Designing an antibody Fv against a Diversispora ACB domain

The target is an ACB domain-containing protein from the fungus Diversispora, possibly just one domain of it. The site spans helical residues, including F13, Y31, Y34, K53 and K57, and neighbouring loops around S43 and F51.

Target sequence: MAQDLFKQAGDNFTALVSSANVSNEDQLKAYGWYKQATVGDASSTRPTGLFSKETAKWDAWFERKGKSQDEAKQEYINWVNELRVKYA

Starting Fv: VH: EVQLLESGPELVRLGASVKVSCKASGYIFLYSEFYWVKQSHGKSLEWIGYIFPVLDFTSYNQKFKGKATLTVDKSSSTAFMHLNSLTSEDSAVYYCARGESDEETGRSFDYWGQGTSVTVSS VL: DIVMTQAAPSVPVTPGESVSISCRSSKSLLDSNGKNLLYWFLQRPGQSPQLLIYRASNRASGVPDRFSGSGSGTAFTLRISKVEAEDVGVYYCMQYFELPVTFGGGTKLDVK

In silico complex, binder last:
């Protein structure tokens, strides 16, 4: 049940970004929840000496540290639904 | 299944331009970087640059600044590389590759396109 | 730019034997997280490169355990135990410690 909704949220996010100009910040938040849901906690050591995109990706993921993968799946679903309203 | 499908072979004239496409499927296009790699005949691999669609961020090998331009079309899940002012030195096979974010670094180059042969003729 | 050196342009091997391929970097590839940002690829004849090893010692999905990576800092080794005919091709090391991403010159595995 939650896995089906999670997959559907990924498809919905892709469709949304294909039809709307979703901000980088909103997309990074989706990325962060997706990584927490699929992998779990980010590394506790923030990347340094790397490109700013690596830092931004890690920061978005790290903000969700401590949420279980199941909780992160639900948060991802919720966020994508919020984005669909925001960019309606 | 993850696939990267590049556009077909190109035969182009000196001084012209070419645009190579790389269509992604089987994953969420927006969450991975796209890398472009040049391989001249019988030679090693040269990294051209990458684009990360979420940030609209590009980075180029200095050697290819002014030669290559990387873009994406989010609606078609397609990455593009535009090469301008072609010379014989640009004749090569060009690969796109995905920089799937593995859990720690996200720099694996785990899927590659089939390669696009570009031949620059006089 | 970090120069990646594969000193041997080719290595002959008989099927069933083991072989090691060396790669050296002009700068340490050990990041602040304790990870060596060194990658190995195989390019079989007429094919795209295939990821074999990521972060120096981790096998990519579907890669047989006869492939192993080792090393740290500036010196790295890809070992192939019990070489098979399908292992023929050119092996490349790559660093992604810093931009630009750079590759070694390749080592052709010449399976006899």
């Amino acid at each position: 049940m939650a896995q089906d909704l999670f997959k559907q949220a990924g498809d919905n996010f892709t469709a949304l970004v294909s039809s709307a100009n979703v901000s980088n910040e909103d997309q990074l938040k989706a990325y962060g929840w997706y990584k927490q849901a699929t992998v779990g906690d980010a590394s506790s050591t923030r990347p340094t000496g790397l490109f700013s995109k690596e830092t931004a990706k890690w920061d978005a993921w790290f903000e969700r540290k401590g949420k279980s993968q199941d909780e992160a799946k639900q948060e991802y679903i919720n966020w994508v639904n919020e984005l669909r309203v925001k960019y309606a | 299944e993850v696939q990267l499908l590049e556009s077909g072979p190109e035969l182009v004239r000196l001084g012209a331009s070419v645009k190579v496409s790389c269509k992604a499927s089987g994953y969420i296009f927006l969450y991975s970087e796209f890398y472009w790699v040049k391989q001249s005949h019988g030679k090693s691999l040269e990294w051209i640059g990458y684009i990360f669609p979420v940030l609209d961020f590009t980075s180029y090998n200095q050697k290819f600044k002014g030669k290559a331009t990387l873009t994406v079309d989010k609606s078609s899940s397609t990455a593009f590389m535009h090469l301008n002012s072609l010379t014989s030195e640009d004749s090569a096979v060009y690969y796109c590759a995905r920089g799937e974010s593995d859990e720690e670094t996200g720099r694996s180059f785990d899927y590659w396109g089939q390669g696009t042969s570009v031949t620059v003729s006089s | 730019d970090i120069v990646m050196t594969q000193a041997a342009p080719s290595v002959p091997v008989t099927p069933g034997e083991s072989v090691s391929i060396s790669c050296r970097s002009s700068k340490s590839l050990l990041d602040s997280n304790g990870k060596n940002l060194l990658y190995w690829f195989l390019q079989r004849p007429g094919q795209s490169p295939q990821l074999l090893i990521y972060r120096a010692s981790n096998r990519a999905s579907g890669v047989p355990d006869r492939f192993s990576g080792s090393g740290s800092g500036t010196a790295f080794t890809l070992r192939i135990s019990k070489v098979e005919a399908e292992d023929v091709g050119v092996y490349y090391c790559m660093q992604y410690f810093e931009l630009p991403v750079t590759f070694g010159g390749g080592t052709k595995l010449d399976v006899k």

Numbering runs sequentially along each chain, not by an antibody scheme. All structures and binding outcomes here are computational estimates, and none has been measured. Each round changes the baseline, the best design so far.

1. How do VH Y35R, V54Y and D56A affect binding? Predicted binding suffers greatly, and the complex cannot be modelled reliably. Of the three, only VH V54 had steady contacts, against target Q27 and L28. Tyrosine may be too bulky there, though the other changes could also matter.

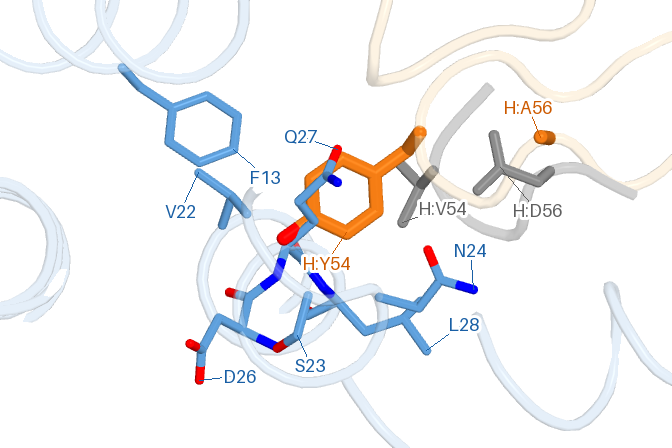
VH V54Y and D56A, overlaid on the earlier pose near target Q27 and L28, with old side chains gray, new ones orange and target residues blue. The close-ups each come from a single predicted structure, whose polar contacts are dashed; the text counts only contacts that most of the models share.

2. Which way do VH Y31V, L55E and D56Q shift affinity? Sharply downward, by prediction, with no dependable pose. VH Y31 lay against target F13, Y31 and Y34 and hydrogen-bonded to Y76, while VH L55 touched target N24, L28 and K53. Losing both an aromatic ring and a nonpolar neighbour of L28 is plausibly costly.

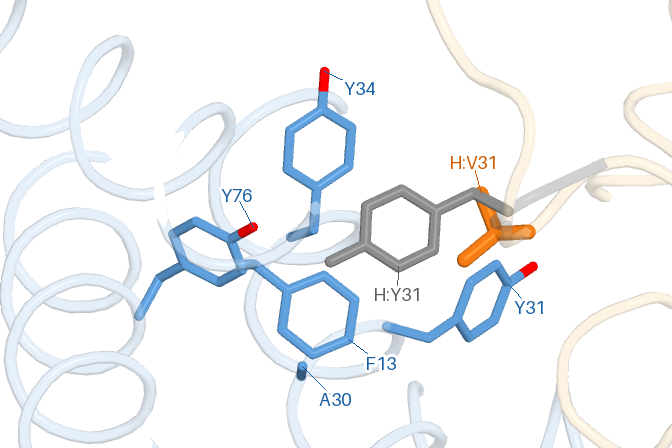
VH Y31V, overlaid on the earlier pose near target F13, Y31, Y34 and Y76.

3. Do VH L55K and VL Y96E bring a gain in affinity? No, predicted affinity falls, and the pose is uncertain. VL Y96 had no stable contact to lose. The lysine puts a positive charge where leucine met target L28 and K53, probably a poor match for either.

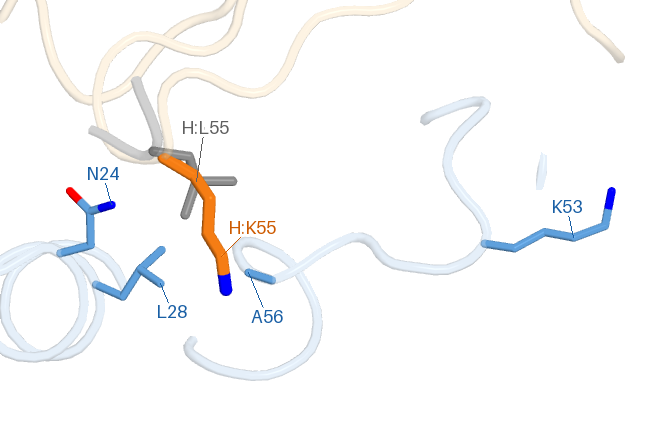
VH L55K beside target N24, L28 and K53.

4. Is binding lost with VH L30T, V54Y and R107K? Yes, predicted binding declines steeply, leaving no trustworthy pose. VH L30 covered target F13 and V17, which the smaller, polar threonine may do poorly. V54Y is again part of a heavy loss, but again not alone.

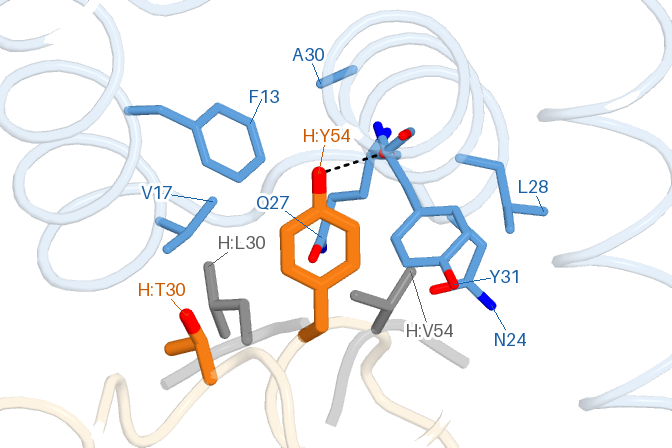
VH V54Y and L30T near target F13, V17, Q27 and L28.

5. What is the effect of VH Y50D with VL S32R and N33A? Predicted binding is about the same, so the baseline stays. VH position 50 trades packing against target K53 for a salt bridge with it. VL R32 and A33 rest against target T48 and T45, where the old residues only grazed the loop, and VH R107 pairs with target E54. The new contacts bring no clear net benefit.

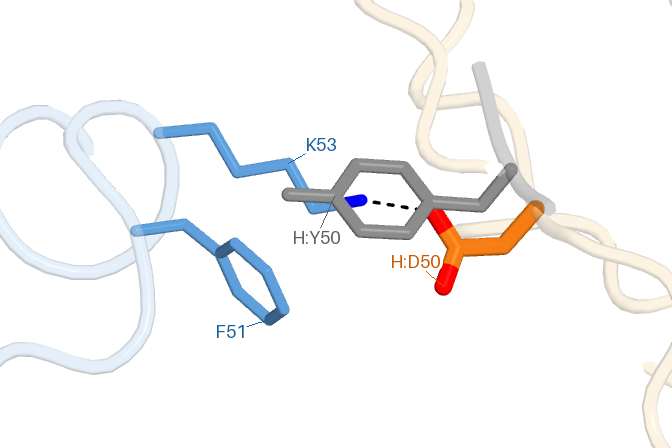
VH Y50D beside target F51 and K53.

6. In which direction do VH I28T, Y31F and E33L move affinity? Downward, in the prediction, and the binder has no reliable placement. VH I28 sat against target G10 and Y34. Phenylalanine lacks the hydroxyl for hydrogen bonding to target Y76, and leucine cannot keep the salt bridges to target K53 and K57. Any of these could contribute.

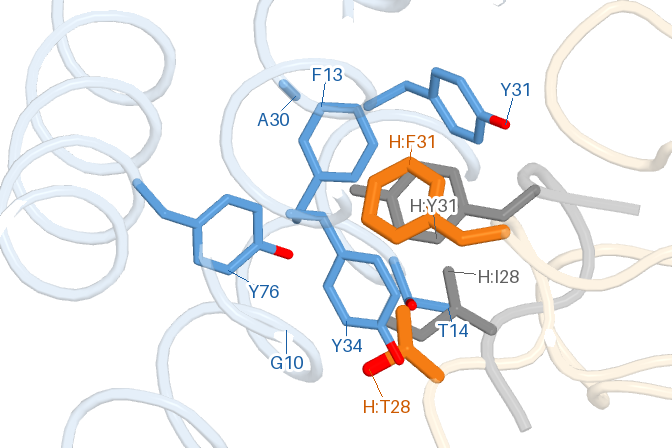
VH Y31F and I28T near target G10, F13, Y34 and Y76.

7. Are VH F52W and E104I gain-of-affinity changes? Yes, together they improve predicted affinity and become the baseline. The larger ring of VH W52 keeps target K53 and K57 and also reaches L28 and Y31, although VH L55 leaves K53. VH I104 meets target V39, S43 and W61, where glutamate had no lasting contact. Broader nonpolar packing is the likely reason.

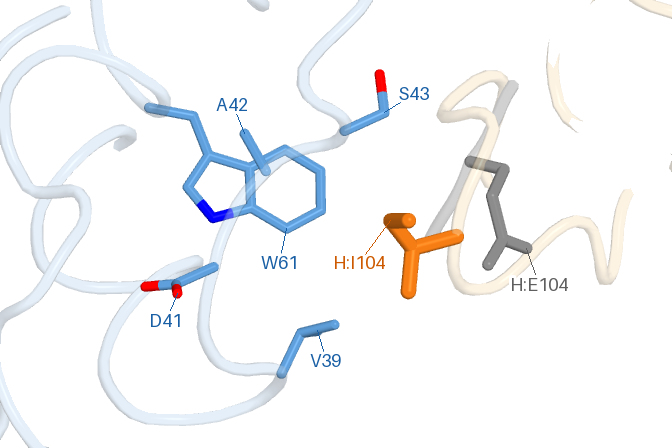
VH E104I beside target V39, S43 and W61.

8. Does binding drop with VH L30A and I104E? Yes, it is predicted to decline. Alanine is too short to hold target F13 and V17, and VH L55 slips off target L28. VH E104 still touches target S43 and W61 and hydrogen-bonds to W58, but gives up V39. Lost hydrophobic contact may explain the decline.

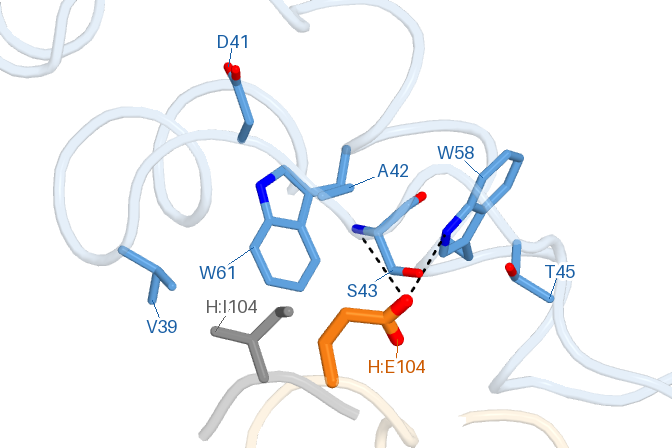
VH I104E near target V39, S43, W58 and W61.

9. What do VH I28L, E33D and E103D do to binding? Predicted binding improves greatly, and all three enter the baseline. VH L28 still meets target G10 and Y34, and VH D33 keeps both lysine salt bridges. VH D103 hydrogen-bonds to target S43, which glutamate only brushed. VH L55 gains target Q27, while VH K74 loses V17. Shorter acids may fit better, but these small differences do not fully explain so large a gain.

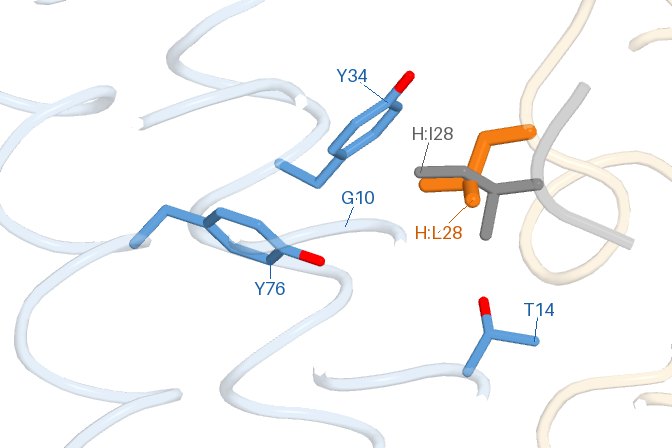
VH I28L beside target G10 and Y34.

10. Where do VH L28I, V54L and F57E take affinity? Upward, by prediction, and all three are carried forward. Restoring isoleucine leaves that position's contacts as they were. VH L54 extends beyond target Q27 to F13 and Y31. VH E57 stays against target K53 and adds hydrogen bonds to its backbone and to S52, while VL L99 picks up target F51. The added packing and polar bonds probably both help.

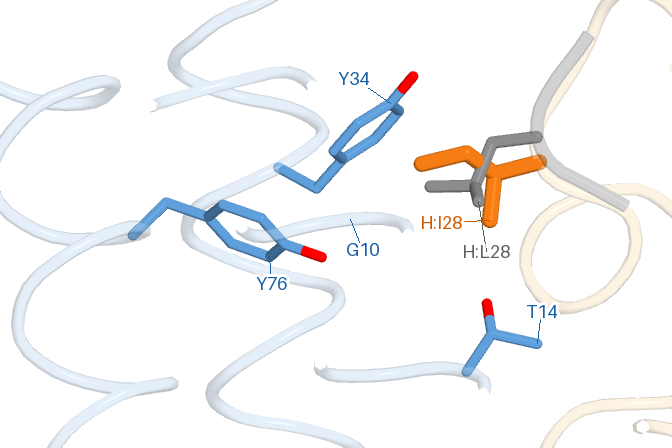
VH L28I beside target G10 and Y34.

11. Is affinity gained with VH E57R and D102K plus VL Y96F? No, predicted affinity is reduced, and the pose shifts. VH R57 still touches target K53 but loses both hydrogen bonds. VH K102 forfeits the salt bridge to target K35 and only skims W61. VL F96 keeps target F51. Swapping acids for bases probably suits this lysine-rich surface badly.

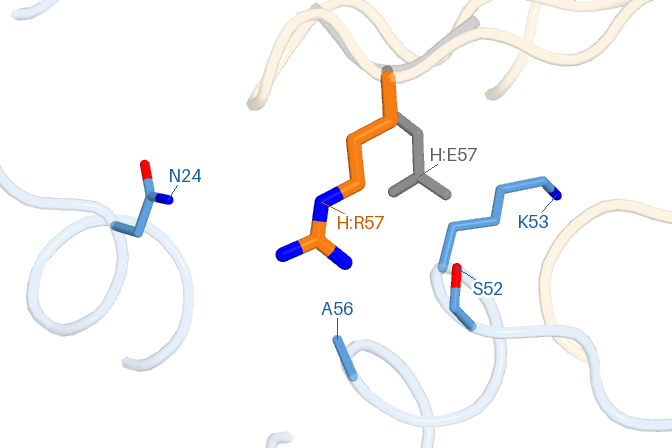
VH E57R near target S52 and K53.

12. Do VH L54K and D103F with VL N33S cost binding? Yes, the predicted loss is large, and no credible pose emerges. Lysine brings charge to where VH L54 met target F13, Q27 and Y31. Phenylalanine adds bulk at a position barely in reach of target S43, and serine may miss the hydrogen bond from VL N33 to target T45. Their effects cannot be separated.

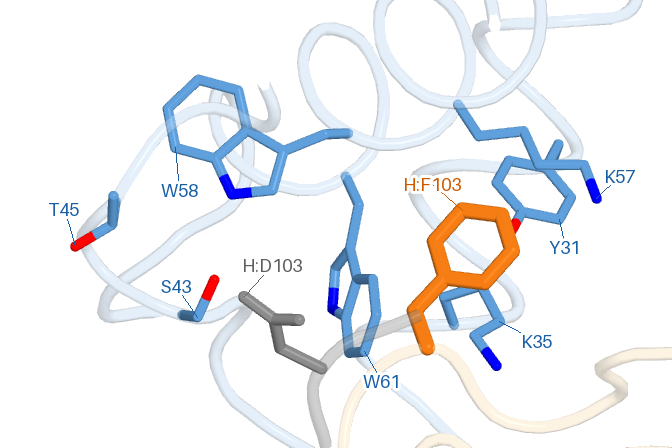
VH D103F, overlaid on the earlier pose near target S43, T45 and W61.

13. How does binding respond to VH L30F, Y31T and D33L? It is predicted to suffer badly. VH F30 keeps target T14 and V17 but loses F13. VH T31 retains only target Y34 from the aromatic cluster, and VH L33 touches target E54 instead of pairing with K53 and K57. New contacts around target T48 and L50 apparently cannot compensate.

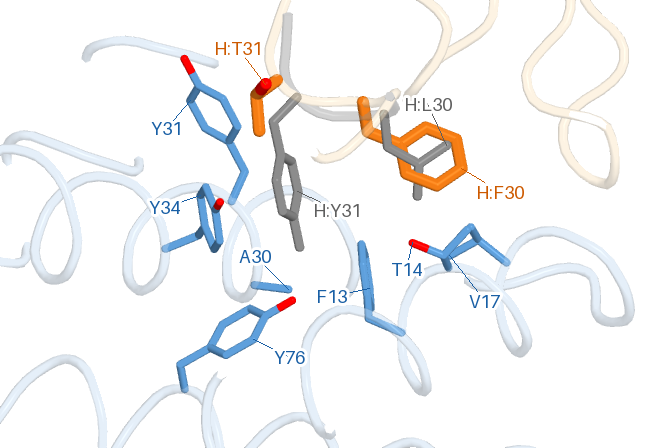
VH Y31T and L30F near target F13, V17, Y34 and Y76.

14. Which way does affinity go with VH L30N and L55K? It likely drops, according to the prediction. VH N30 leaves target F13, T14 and V17 to hydrogen-bond with Q27. VH K55 keeps target N24 but loses Q27 and L28, and neighbouring contacts rearrange. Polar side chains seem poor substitutes for these leucines.

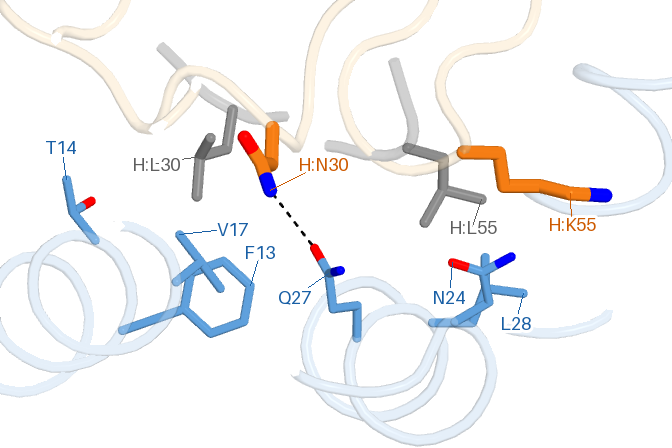
VH L30N and L55K near target F13, V17, N24 and Q27.

15. Do VH W52R, E57Y and I104E raise affinity? No, predicted affinity falls sharply, and the binder moves. VH R52 pairs with target E54, but loses L28, Y31 and K53 and sits near the like charge of K57. VH Y57 has no steady partner, and VH E104 trades its packing for a hydrogen bond to target S43. VH D33 also loses target K53, so disruption around the lysines is a likely cause.

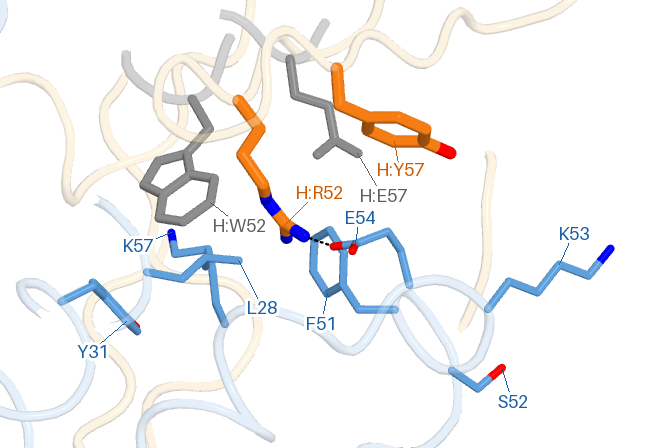
VH W52R and E57Y near target Y31, K53, E54 and K57.

16. Is binding lost with VH W52F and I104E? No, predicted binding is roughly preserved, and the baseline stands. VH F52 lets go of target L28 and Y31, and VH E104 of target V39. This undoes round 7 at little apparent cost, which the contacts do not explain. It also suggests that the changes accompanying I104E mattered more in rounds 8 and 15.

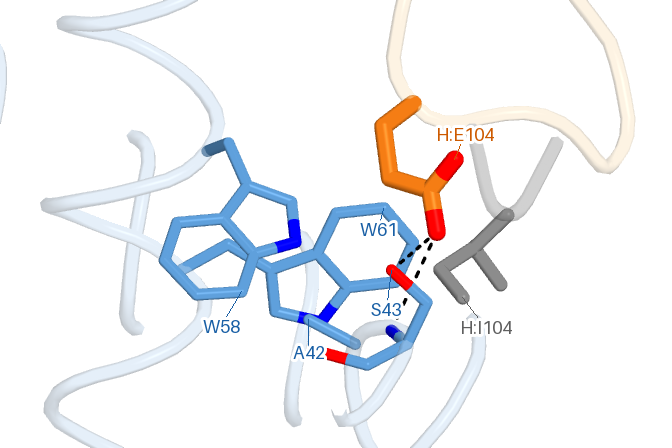
VH I104E near target S43, W58 and W61, with the old binder overlaid on the new pose.

17. What effect do VH L55E and T105I with VL Y96K have? Predicted binding is much weaker. VH E55 holds only target N24, losing Q27 and L28. VH I105 loses threonine's faint contact with target K35 and V39, VL K96 leaves target F51, and the salt bridge from VH D33 to target K53 disappears. Charges replacing side chains that packed against the target are the likeliest problem.

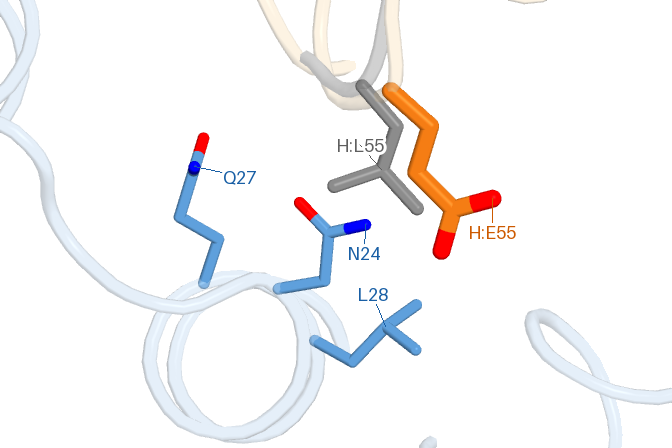
VH L55E beside target N24, Q27 and L28.

18. How do VH I28L and Y31N with VL Y96L shift affinity? Downward, by prediction. VH L28 keeps target G10 and Y34, and VL L96 keeps target F51. VH N31 touches only target Y31, losing F13, Y34 and the hydrogen bond to Y76, which makes it the most plausible cause.

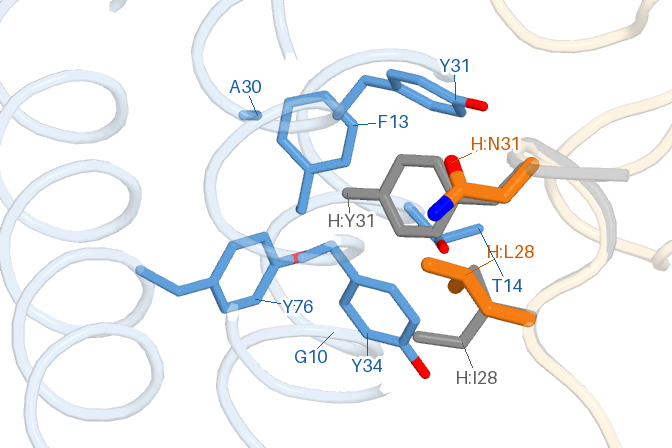
VH Y31N and I28L near target F13, Y31, Y34 and Y76.

The best design overall comes from round 10. It is predicted to bind far better than the start, with a confidently modelled interface, and carries VH E33D, F52W, V54L, F57E, E103D and E104I.

Final Fv: VH: EVQLLESGPELVRLGASVKVSCKASGYIFLYSDFYWVKQSHGKSLEWIGYIWPLLDETSYNQKFKGKATLTVDKSSSTAFMHLNSLTSEDSAVYYCARGESDDITGRSFDYWGQGTSVTVSS VL: DIVMTQAAPSVPVTPGESVSISCRSSKSLLDSNGKNLLYWFLQRPGQSPQLLIYRASNRASGVPDRFSGSGSGTAFTLRISKVEAEDVGVYYCMQYFELPVTFGGGTKLDVK

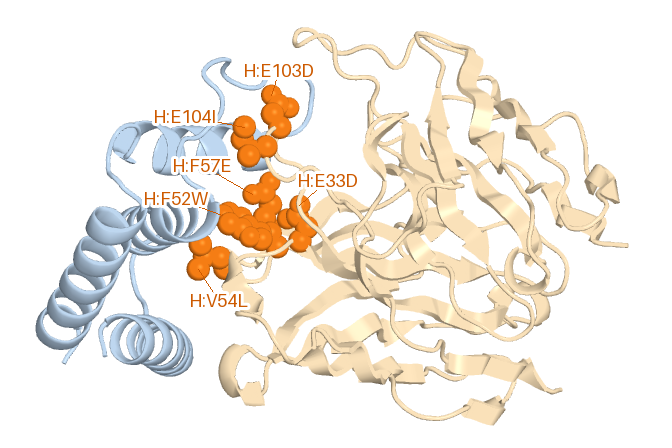
The final complex, with the target pale blue, the binder pale orange and side chains that differ from the start as orange spheres.

What does this target want? Changes always came in groups, so single-position preferences are inferences. The predictions favor a hydrophobic core against the target's helices: tyrosine at VH 31 for target F13, Y31, Y34 and Y76, leucines at VH 30, 54 and 55, and isoleucine or leucine at VH 28. VH 52 suits an aromatic ring, and VL Y96 and L99 cover target F51. VH W52 and I104 add contact but appear dispensable in the final design.

Around that core, the predictions favor acids facing the target's lysines: VH D33 for K53 and K57, VH E57 for S52 and the K53 backbone, and VH E100 and D102 for K35. They disfavor replacing VH Y31, shrinking VH L30 or making it polar, putting tyrosine or lysine at VH 54, charging VH 55, removing the acid at VH 33, and bringing positive charges close to the target's lysines.